# Antibody Fv against a putative bacterial pterin-4-alpha-carbinolamine dehydratase

Target: MVGRRGQEGAMAADEDTIEPPHGWELTGDRLHRELEFADFTEAFAFMTRVAAEAERMDHHPDWSNSYNTVTIDLVSHDAGGLTSRDQALAEAINSLVDAPDDV

Starting heavy (HC) and light (LC) chains, each numbered sequentially: VH: QVQLQQSGAELVKPGASVKLSCKASGYDITYTWMQWVKQRPGQGLEWIGEILPVDGLTNYNQKFKGKATLTVDTSSSTAYMQLSSLTSEDSAVYYCANTLYLRLYWGQGTTLTVSS VL: DVVMTQTPLSLPVSLGDQASISCRSSQSLVGLDLEHFFHWYLQKPGQSPKLLIYKASNRASGVPDRFSGSGSGTDFTLKISRVEAEDLGVYFCSQRVLKTLTFGGGTKLEIK

Predicted structure:
């Protein structure tokens, strides 16, 4: 059993109740998303915004960037799969990507 | 629409504790941070702390550690803040605010009066 | 700790005047897109704060175009081109970065 820091197993998501947030694909034991931006500058600025949210919840993505593309995988390595913290980070990332402009 | 309904005004004695509530409706609170903010009469806004409902993770303003305790009951969509060892300096309006789309949408506030 | 310094603290105006409110953050983390986490709120008398400008320059729904926000890095400005009675209240800047949320001290916009 892999140990966890911070909030304990009562917060771990049940596999039967995990539903990928909008824009995310469940691939094996991970939430996966690929994002394409106009150029490297925009891709990197996006990554810095994600980094801020990741630090806030002490939960960080497995991710990469190639020019204007950011590839993001969310998984809880210490739990050996998905947890509620992965869903929370996915929702925070969605807010950075999909937040509606109020007219 | 998203609404945050806060508990009613409180009148309490110095030294007591109080527990304020904030019930959310119109959205799922599970994966978004809930903020708590203090506003003394004629004063600005002072951040107390935040809680992530899904697992109870909290971040506090250092000034309020030991004064405020944040909890949440996701089954009732209700966040709570307990304030301990009350003094007249705790008399204020207290707001909850969600962090929907990474910006704040506020409840109506709860007035706490600590009698002198 | 991050401090948001808001000026002026009180801004008396006549209806129809232009108004300008400044907010400076003590946070200057290199590499962060700080304006993305910077917002303005308006608190009208007897009400809770409401979102006015998000991401430094974008008007919230229903906010008239006489309101404009600008700035980047550590310096942000809110302007009202022609003040109306419904604009009176207290304006707050805010910034939420890492594990903190910080508010400016507020600017009370009032009729002189």
């Amino acid at each position: 059993m892999v140990g966890r820091r911070g909030q304990e197993g009562a917060m771990a998501a049940d596999e039967d109740t995990i539903e990928p947030p909008h824009g995310w694909e469940l691939t094996g034991d991970r939430l996966h998303r690929e994002l394409e931006f106009a150029d490297f500058t925009e891709a990197f600025a996006f990554m810095t915004r994600v980094a801020a949210e990741a630090e806030r919840m002490d939960h960080h993505p497995d991710w990469s960037n190639s020019y204007n593309t950011v590839t993001i995988d969310l998984v809880s390595h210490d739990a050996g799969g998905l947890t509620s913290r992965d869903q929370a980070l996915a929702e925070a990332i969605n807010s950075l990507v999909d937040a509606p402009d109020d007219v | 629409q998203v609404q945050l309904q806060q508990s009613g005004a409180e009148l309490v004695k110095p030294g007591a504790s109080v527990k304020l509530s904030c019930k959310a409706s119109g959205y799922d609170i599970t994966y978004t941070w809930m903020q708590w903010v203090k506003q003394r009469p004629g004063q600005g806004l002072e951040w107390i702390g935040e809680i992530l409902p899904v697992d109870g993770l909290t971040n506090y303003n250092q000034k309020f550690k030991g004064k405020a305790t944040l909890t949440v009951d996701t089954s009732s969509s209700t966040a709570y803040m307990q304030l301990s060892s009350l003094t007249s300096e705790d008399s204020a309006v207290y707001y909850c605010a969600n962090t929907l789309y990474l910006r704040l949408y506020w409840g109506q506030g709860t007035t706490l009066t600590v009698s002198s | 700790d991050v401090v948001m310094t808001q000026t002026p603290l009180s801004l008396p105006v006549s209806l129809g005047d232009q108004a300008s409110i400044s907010c400076r953050s003590s946070q200057s983390l290199v590499g962060l897109d700080l304006e993305h986490f910077f917002h303005w709120y308006l608190q009208k008398p007897g009400q809770s704060p409401k979102l006015l400008i998000y991401k430094a320059s974008n008007r919230a729904s229903g906010v008239p175009d006489r309101f404009s926000g600008s700035g980047s890095g550590t310096d942000f400005t809110l302007k009202i081109s022609r003040v109306e009675a419904e604009d009176l209240g207290v304006y707050f800047c805010s910034q939420r970065v890492l594990k903190t949320l910080t508010f400016g001290g507020g600017t009370k916009l009032e009729i002189k």

All structures and effects on binding described here are computed predictions, not measurements.

## CDR-H2, CDR-H3 and the LC periphery

On the matter of HC L57S, predicted binding suffers severely. In the starting design, this CDR-H2 leucine rests against target M57, while the serine candidate has no reliable pose. A small polar side chain is probably a poor substitute for leucine beside a hydrophobic methionine.

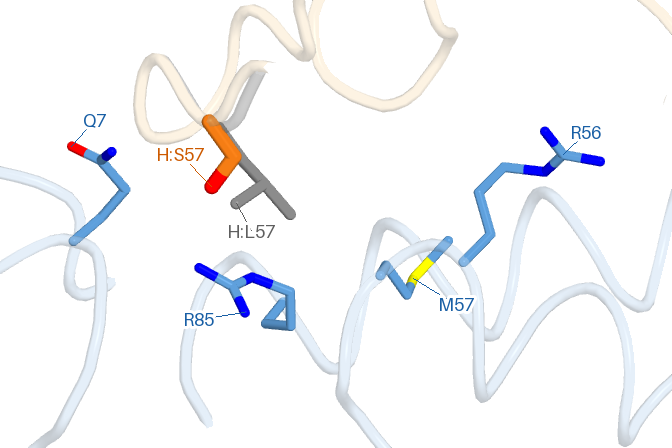
HC L57S laid onto the earlier pose near target R56, M57 and R85, with the old side chain gray, the new one orange and target residues blue. Dashes in these pictures mark polar contacts in a single prediction; the discussion ignores those that don't recur across predictions.

Judged against the running best, still the starting design, LC R59K/T100V confers diminished predicted binding. Neither original residue, in CDR-L2 and CDR-L3 respectively, touches the target consistently, and the candidate cannot be placed with confidence. The contacts do not explain the loss.

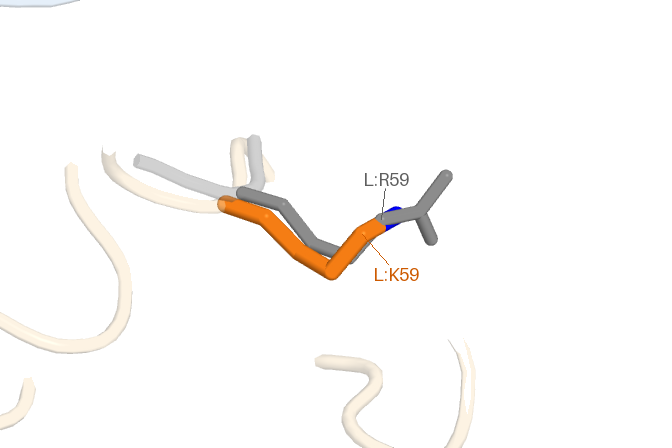
LC R59K, with no target residue near enough to draw.

In simulations of the complex, the HC N59D/R103K variant is predicted to bind far less favorably than the running best. HC N59 only grazes target R56, while HC R103 in CDR-H3 hydrogen-bonds to the backbone of target P100. The candidate's pose is uncertain. Lysine may fail to reproduce arginine's bond, but the new aspartate could also be responsible.

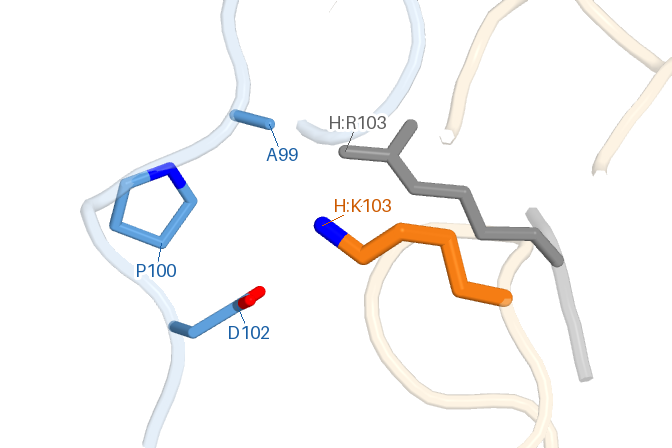
HC R103K near target A99, P100 and D102.

## The R49 helix and the target's tail

As a result of LC H36F/L98V, predicted affinity increases, and this candidate becomes the running best. In CDR-L1, histidine lies against target R49, whereas phenylalanine also reaches target L96. In CDR-L3, valine keeps leucine's contact with target E55 but loses a backbone hydrogen bond to target R56. Elsewhere, HC Y101 gains contact with target D98, and LC D33 packs against target R49. A nonpolar ring plausibly suits L96, though neither replacement is tested alone.

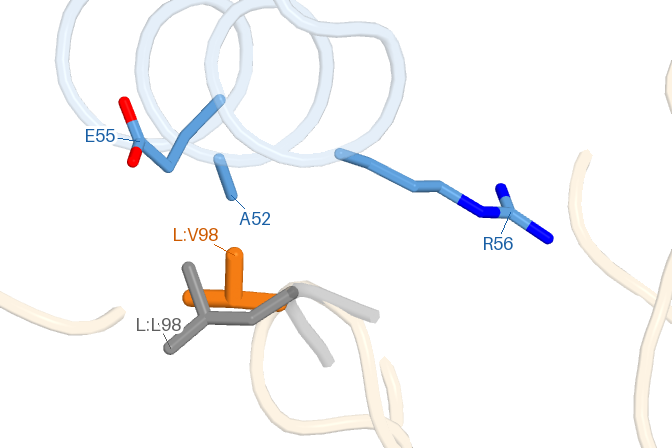
LC L98V near target A52, E55 and R56.

The HC Y101N/LC Y54F variant looks, in prediction, like neither a better nor a worse binder than the running best, and is set aside. The CDR-H3 tyrosine lies against target D98 and P100, while asparagine only brushes P100 and V103. The LC framework position stays marginal: tyrosine grazes target D101, and phenylalanine grazes P100 and D101. Close packing here appears dispensable.

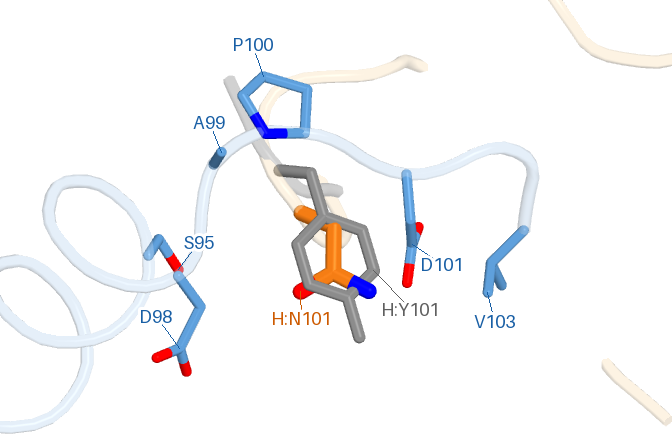
HC Y101N beside target S95, D98, A99, P100, D101 and V103.

## Polar contacts and CDR-L2

On the matter of HC Y31F, predicted binding is essentially unaffected, so tyrosine stays. Both CDR-H1 rings sit against target Q87, A88 and E91, but only tyrosine hydrogen-bonds to Q87. That bond seems to add little, perhaps because water can satisfy the same groups.

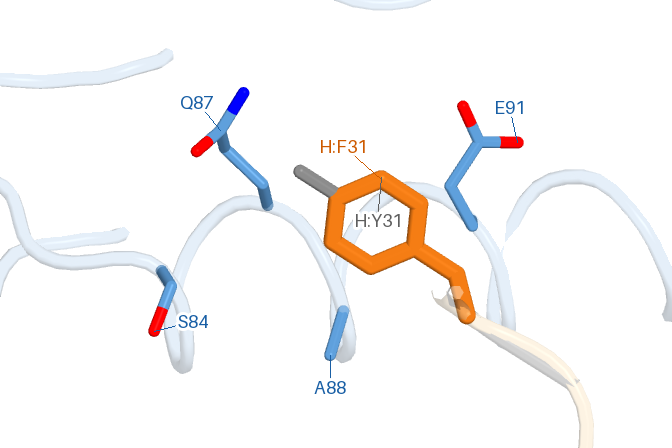
HC Y31F beside target S84, Q87, A88 and E91.

Judged against the running best, HC E50Y confers greatly diminished predicted binding. The CDR-H2 glutamate forms a salt bridge with target R56, and the tyrosine candidate has no dependable pose. Losing the complementary charge is a likely cause, and the bulky ring may also crowd the arginine.

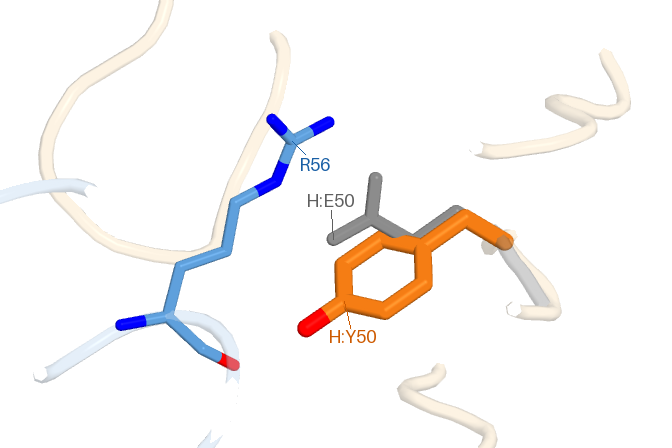
HC E50Y laid onto the earlier pose beside target R56.

In simulations, the LC D33Q variant is predicted to bind less favorably than the running best. The CDR-L1 aspartate packs against target R49 and forms a salt bridge with it. Glutamine hydrogen-bonds to R49 and touches target A45 instead. A neutral partner apparently serves this arginine less well than a charged one.

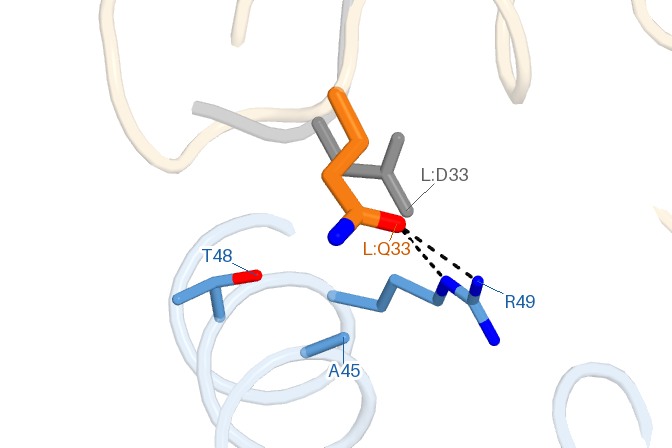
LC D33Q near target A45, T48 and R49.

With LC R59Q, predicted affinity holds, and the running best is unchanged. Neither side chain makes lasting contact with the target. Arginine therefore seems unnecessary here, which casts suspicion on LC T100V in the earlier pair without clearing lysine.

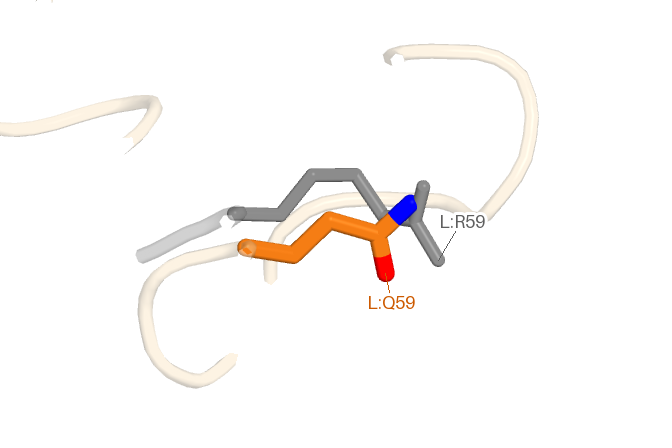
LC R59Q, with no target residue within drawing distance.

## CDR-H3 and neighboring loops

The HC T99E variant looks like a better binder in the model and becomes the running best. The CDR-H3 threonine hardly reaches target R56, whereas glutamate forms a salt bridge with it. LC V98 now touches R56 too. The new acid also lies near target E53, but the attraction to arginine appears to outweigh that repulsion.

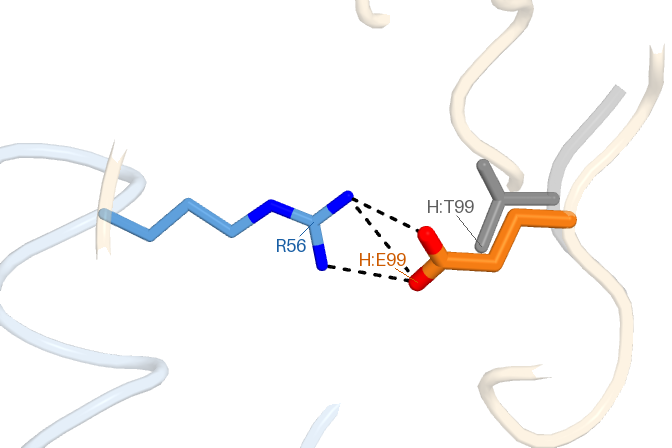
HC T99E beside target R56.

On the matter of HC Y101F, predicted binding barely changes, and tyrosine is kept. In the running best, it covers target S95, D98, A99, P100 and V103. Phenylalanine retains all but A99, while LC Y54 gains a hydrogen bond to target D101. The HC hydroxyl seems unimportant.

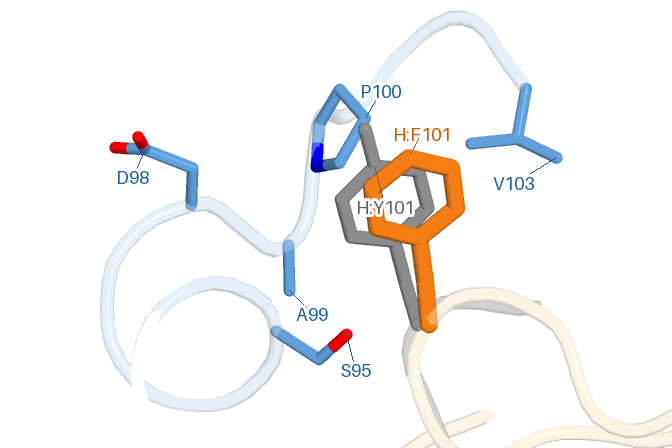
HC Y101F against target S95, D98, A99, P100 and V103.

Judged against the running best, HC Y31L/LC Y54N confers no real change in predicted binding and is not adopted. Leucine preserves the packing against target Q87, A88 and E91 without the hydrogen bond, so an aromatic ring may be unnecessary. The LC asparagine trades a glancing contact with target D101 for one with D102, and HC V54 gains contact with target S84.

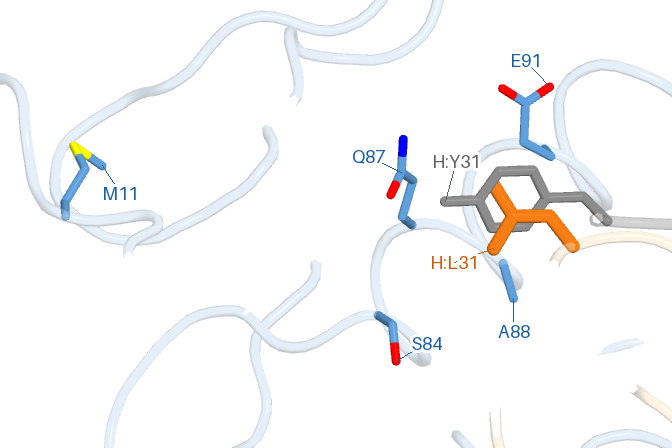
HC Y31L near target M11, S84, Q87, A88 and E91.

In simulations, the HC E99D/LC V98L variant is predicted to bind less favorably than the running best. Aspartate keeps the salt bridge to target R56 and is no longer close to target E53. Leucine touches target A52 and E55, where valine touches E55 and R56. HC Y101 loses target D98, while HC V54 gains target S84. A shorter acid or looser packing around R56 could explain the decline, but the two are not separated.

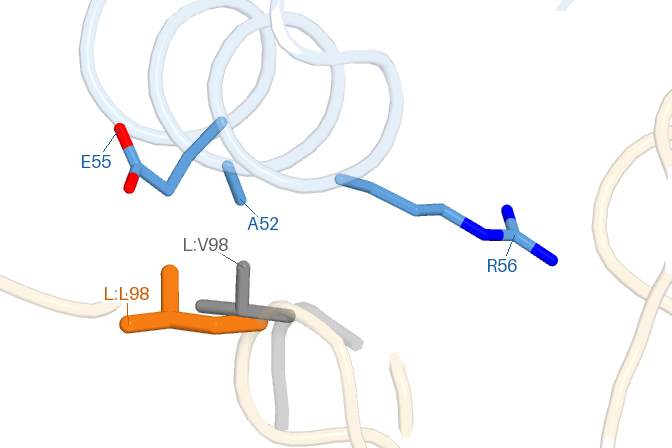
LC V98L near target A52, E55 and R56.

## The LC face and CDR-H1

With LC Y54F alone, predicted affinity holds, and the replacement is not carried forward. Tyrosine only skims target D101, while phenylalanine settles against target D102. Shifting a ring along this acidic tail seems to matter little.

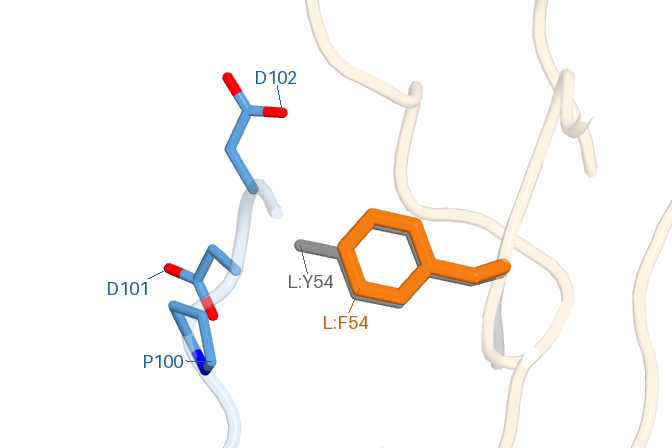
LC Y54F near target P100, D101 and D102.

The LC S61A/R96G variant looks like a worse binder than the running best in the model. In CDR-L2, alanine keeps serine's contact with target D102. In CDR-L3, arginine packs against target R56 despite their like charges, and glycine loses that contact. LC V98 also loses R56, although LC Y54 gains a hydrogen bond to target D101. Lost packing or a more flexible loop may be responsible, but the glycine is not tested alone.

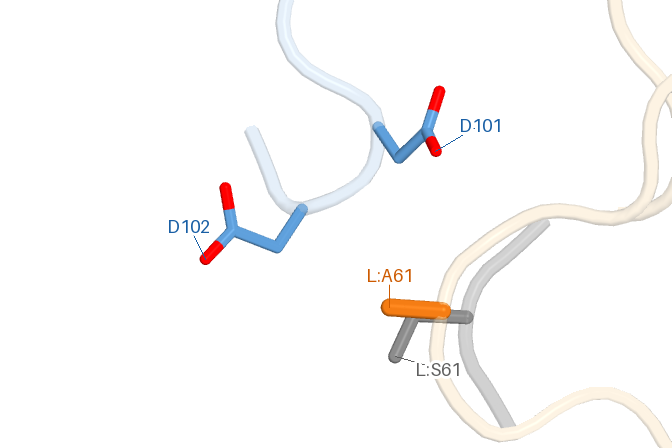
LC S61A beside target D101 and D102.

On the matter of HC Y27R/LC Y54E, predicted binding improves, making this candidate the running best. HC position 27, in CDR-H1, has no persistent target contact with either residue. The LC glutamate gives up tyrosine's faint contact with target D101, and HC Y101 loses target D98. These contacts do not account for the gain, and neither replacement can be credited individually.

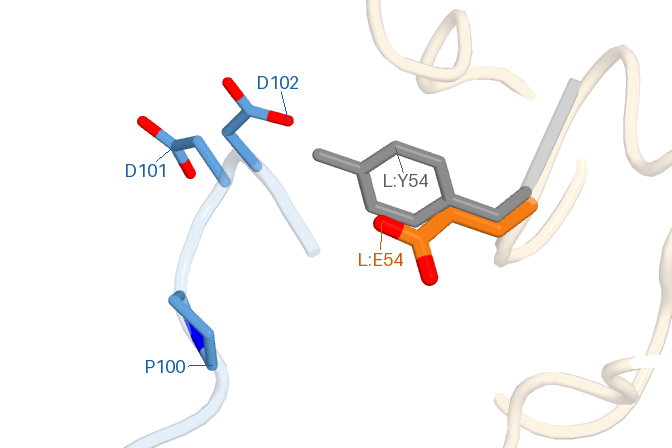
LC Y54E near target P100, D101 and D102.

Judged against the running best, LC F36Y/S61V confers no appreciable change in predicted binding and is set aside. Tyrosine keeps phenylalanine's contacts with target R49 and L96 and adds a hydrogen bond to the L96 backbone. Valine still touches target D102 but lacks the hydrogen bond that serine makes in the running best. The two effects may cancel, or both may be small.

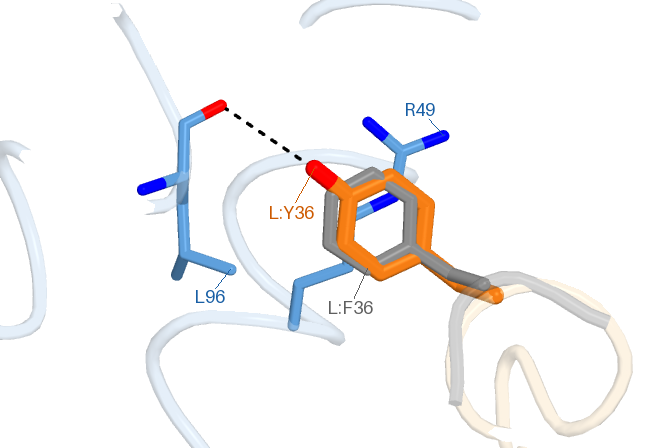
LC F36Y beside target R49 and L96.

## What the target wants

The overall best design carries HC Y27R/T99E and LC H36F/Y54E/L98V. It has a confidently modelled interface and is predicted to bind far better than the starting design.

Its sequences: VH: QVQLQQSGAELVKPGASVKLSCKASGRDITYTWMQWVKQRPGQGLEWIGEILPVDGLTNYNQKFKGKATLTVDTSSSTAYMQLSSLTSEDSAVYYCANELYLRLYWGQGTTLTVSS VL: DVVMTQTPLSLPVSLGDQASISCRSSQSLVGLDLEFFFHWYLQKPGQSPKLLIEKASNRASGVPDRFSGSGSGTDFTLKISRVEAEDLGVYFCSQRVVKTLTFGGGTKLEIK

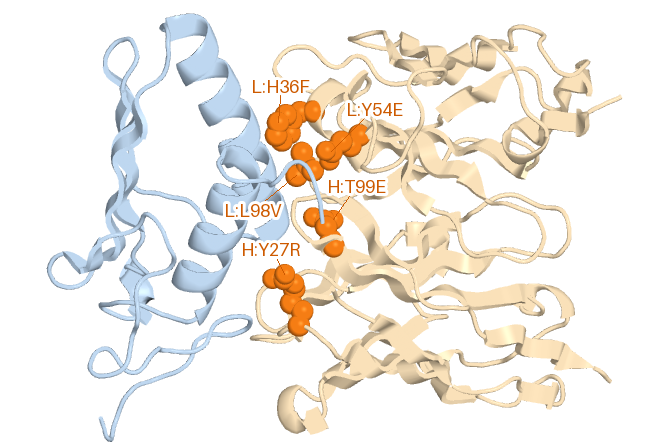
The final complex, with the target pale blue, the binder pale orange and side chains that differ from the start shown as orange spheres.

The predictions favor acidic partners for the target's arginines. Target R56 is central, pairing with glutamates at HC 50 and 99 while HC W33 and LC R96, V98 and K99 pack around it. Target R49 favors aspartate at LC 33, with aromatic rings at LC 36 and 37 alongside. Salt bridges from HC D55 to target R85 and from LC K99 to target D58 are also modelled but untested.

Nonpolar contact is favored too, with leucine at HC 57 against target M57 and phenylalanine or tyrosine at LC 36 reaching target L96. HC 31 appears content with an aromatic or aliphatic side chain, while HC 101 and LC 54 tolerate varied chemistry beside the tail.

The predictions argue against serine at HC 57, tyrosine at HC 50 and glutamine at LC 33. They also disfavor the pairs HC N59D/R103K, LC R59K/T100V, HC E99D/LC V98L and LC S61A/R96G, so even conservative or noncontacting replacements deserve caution.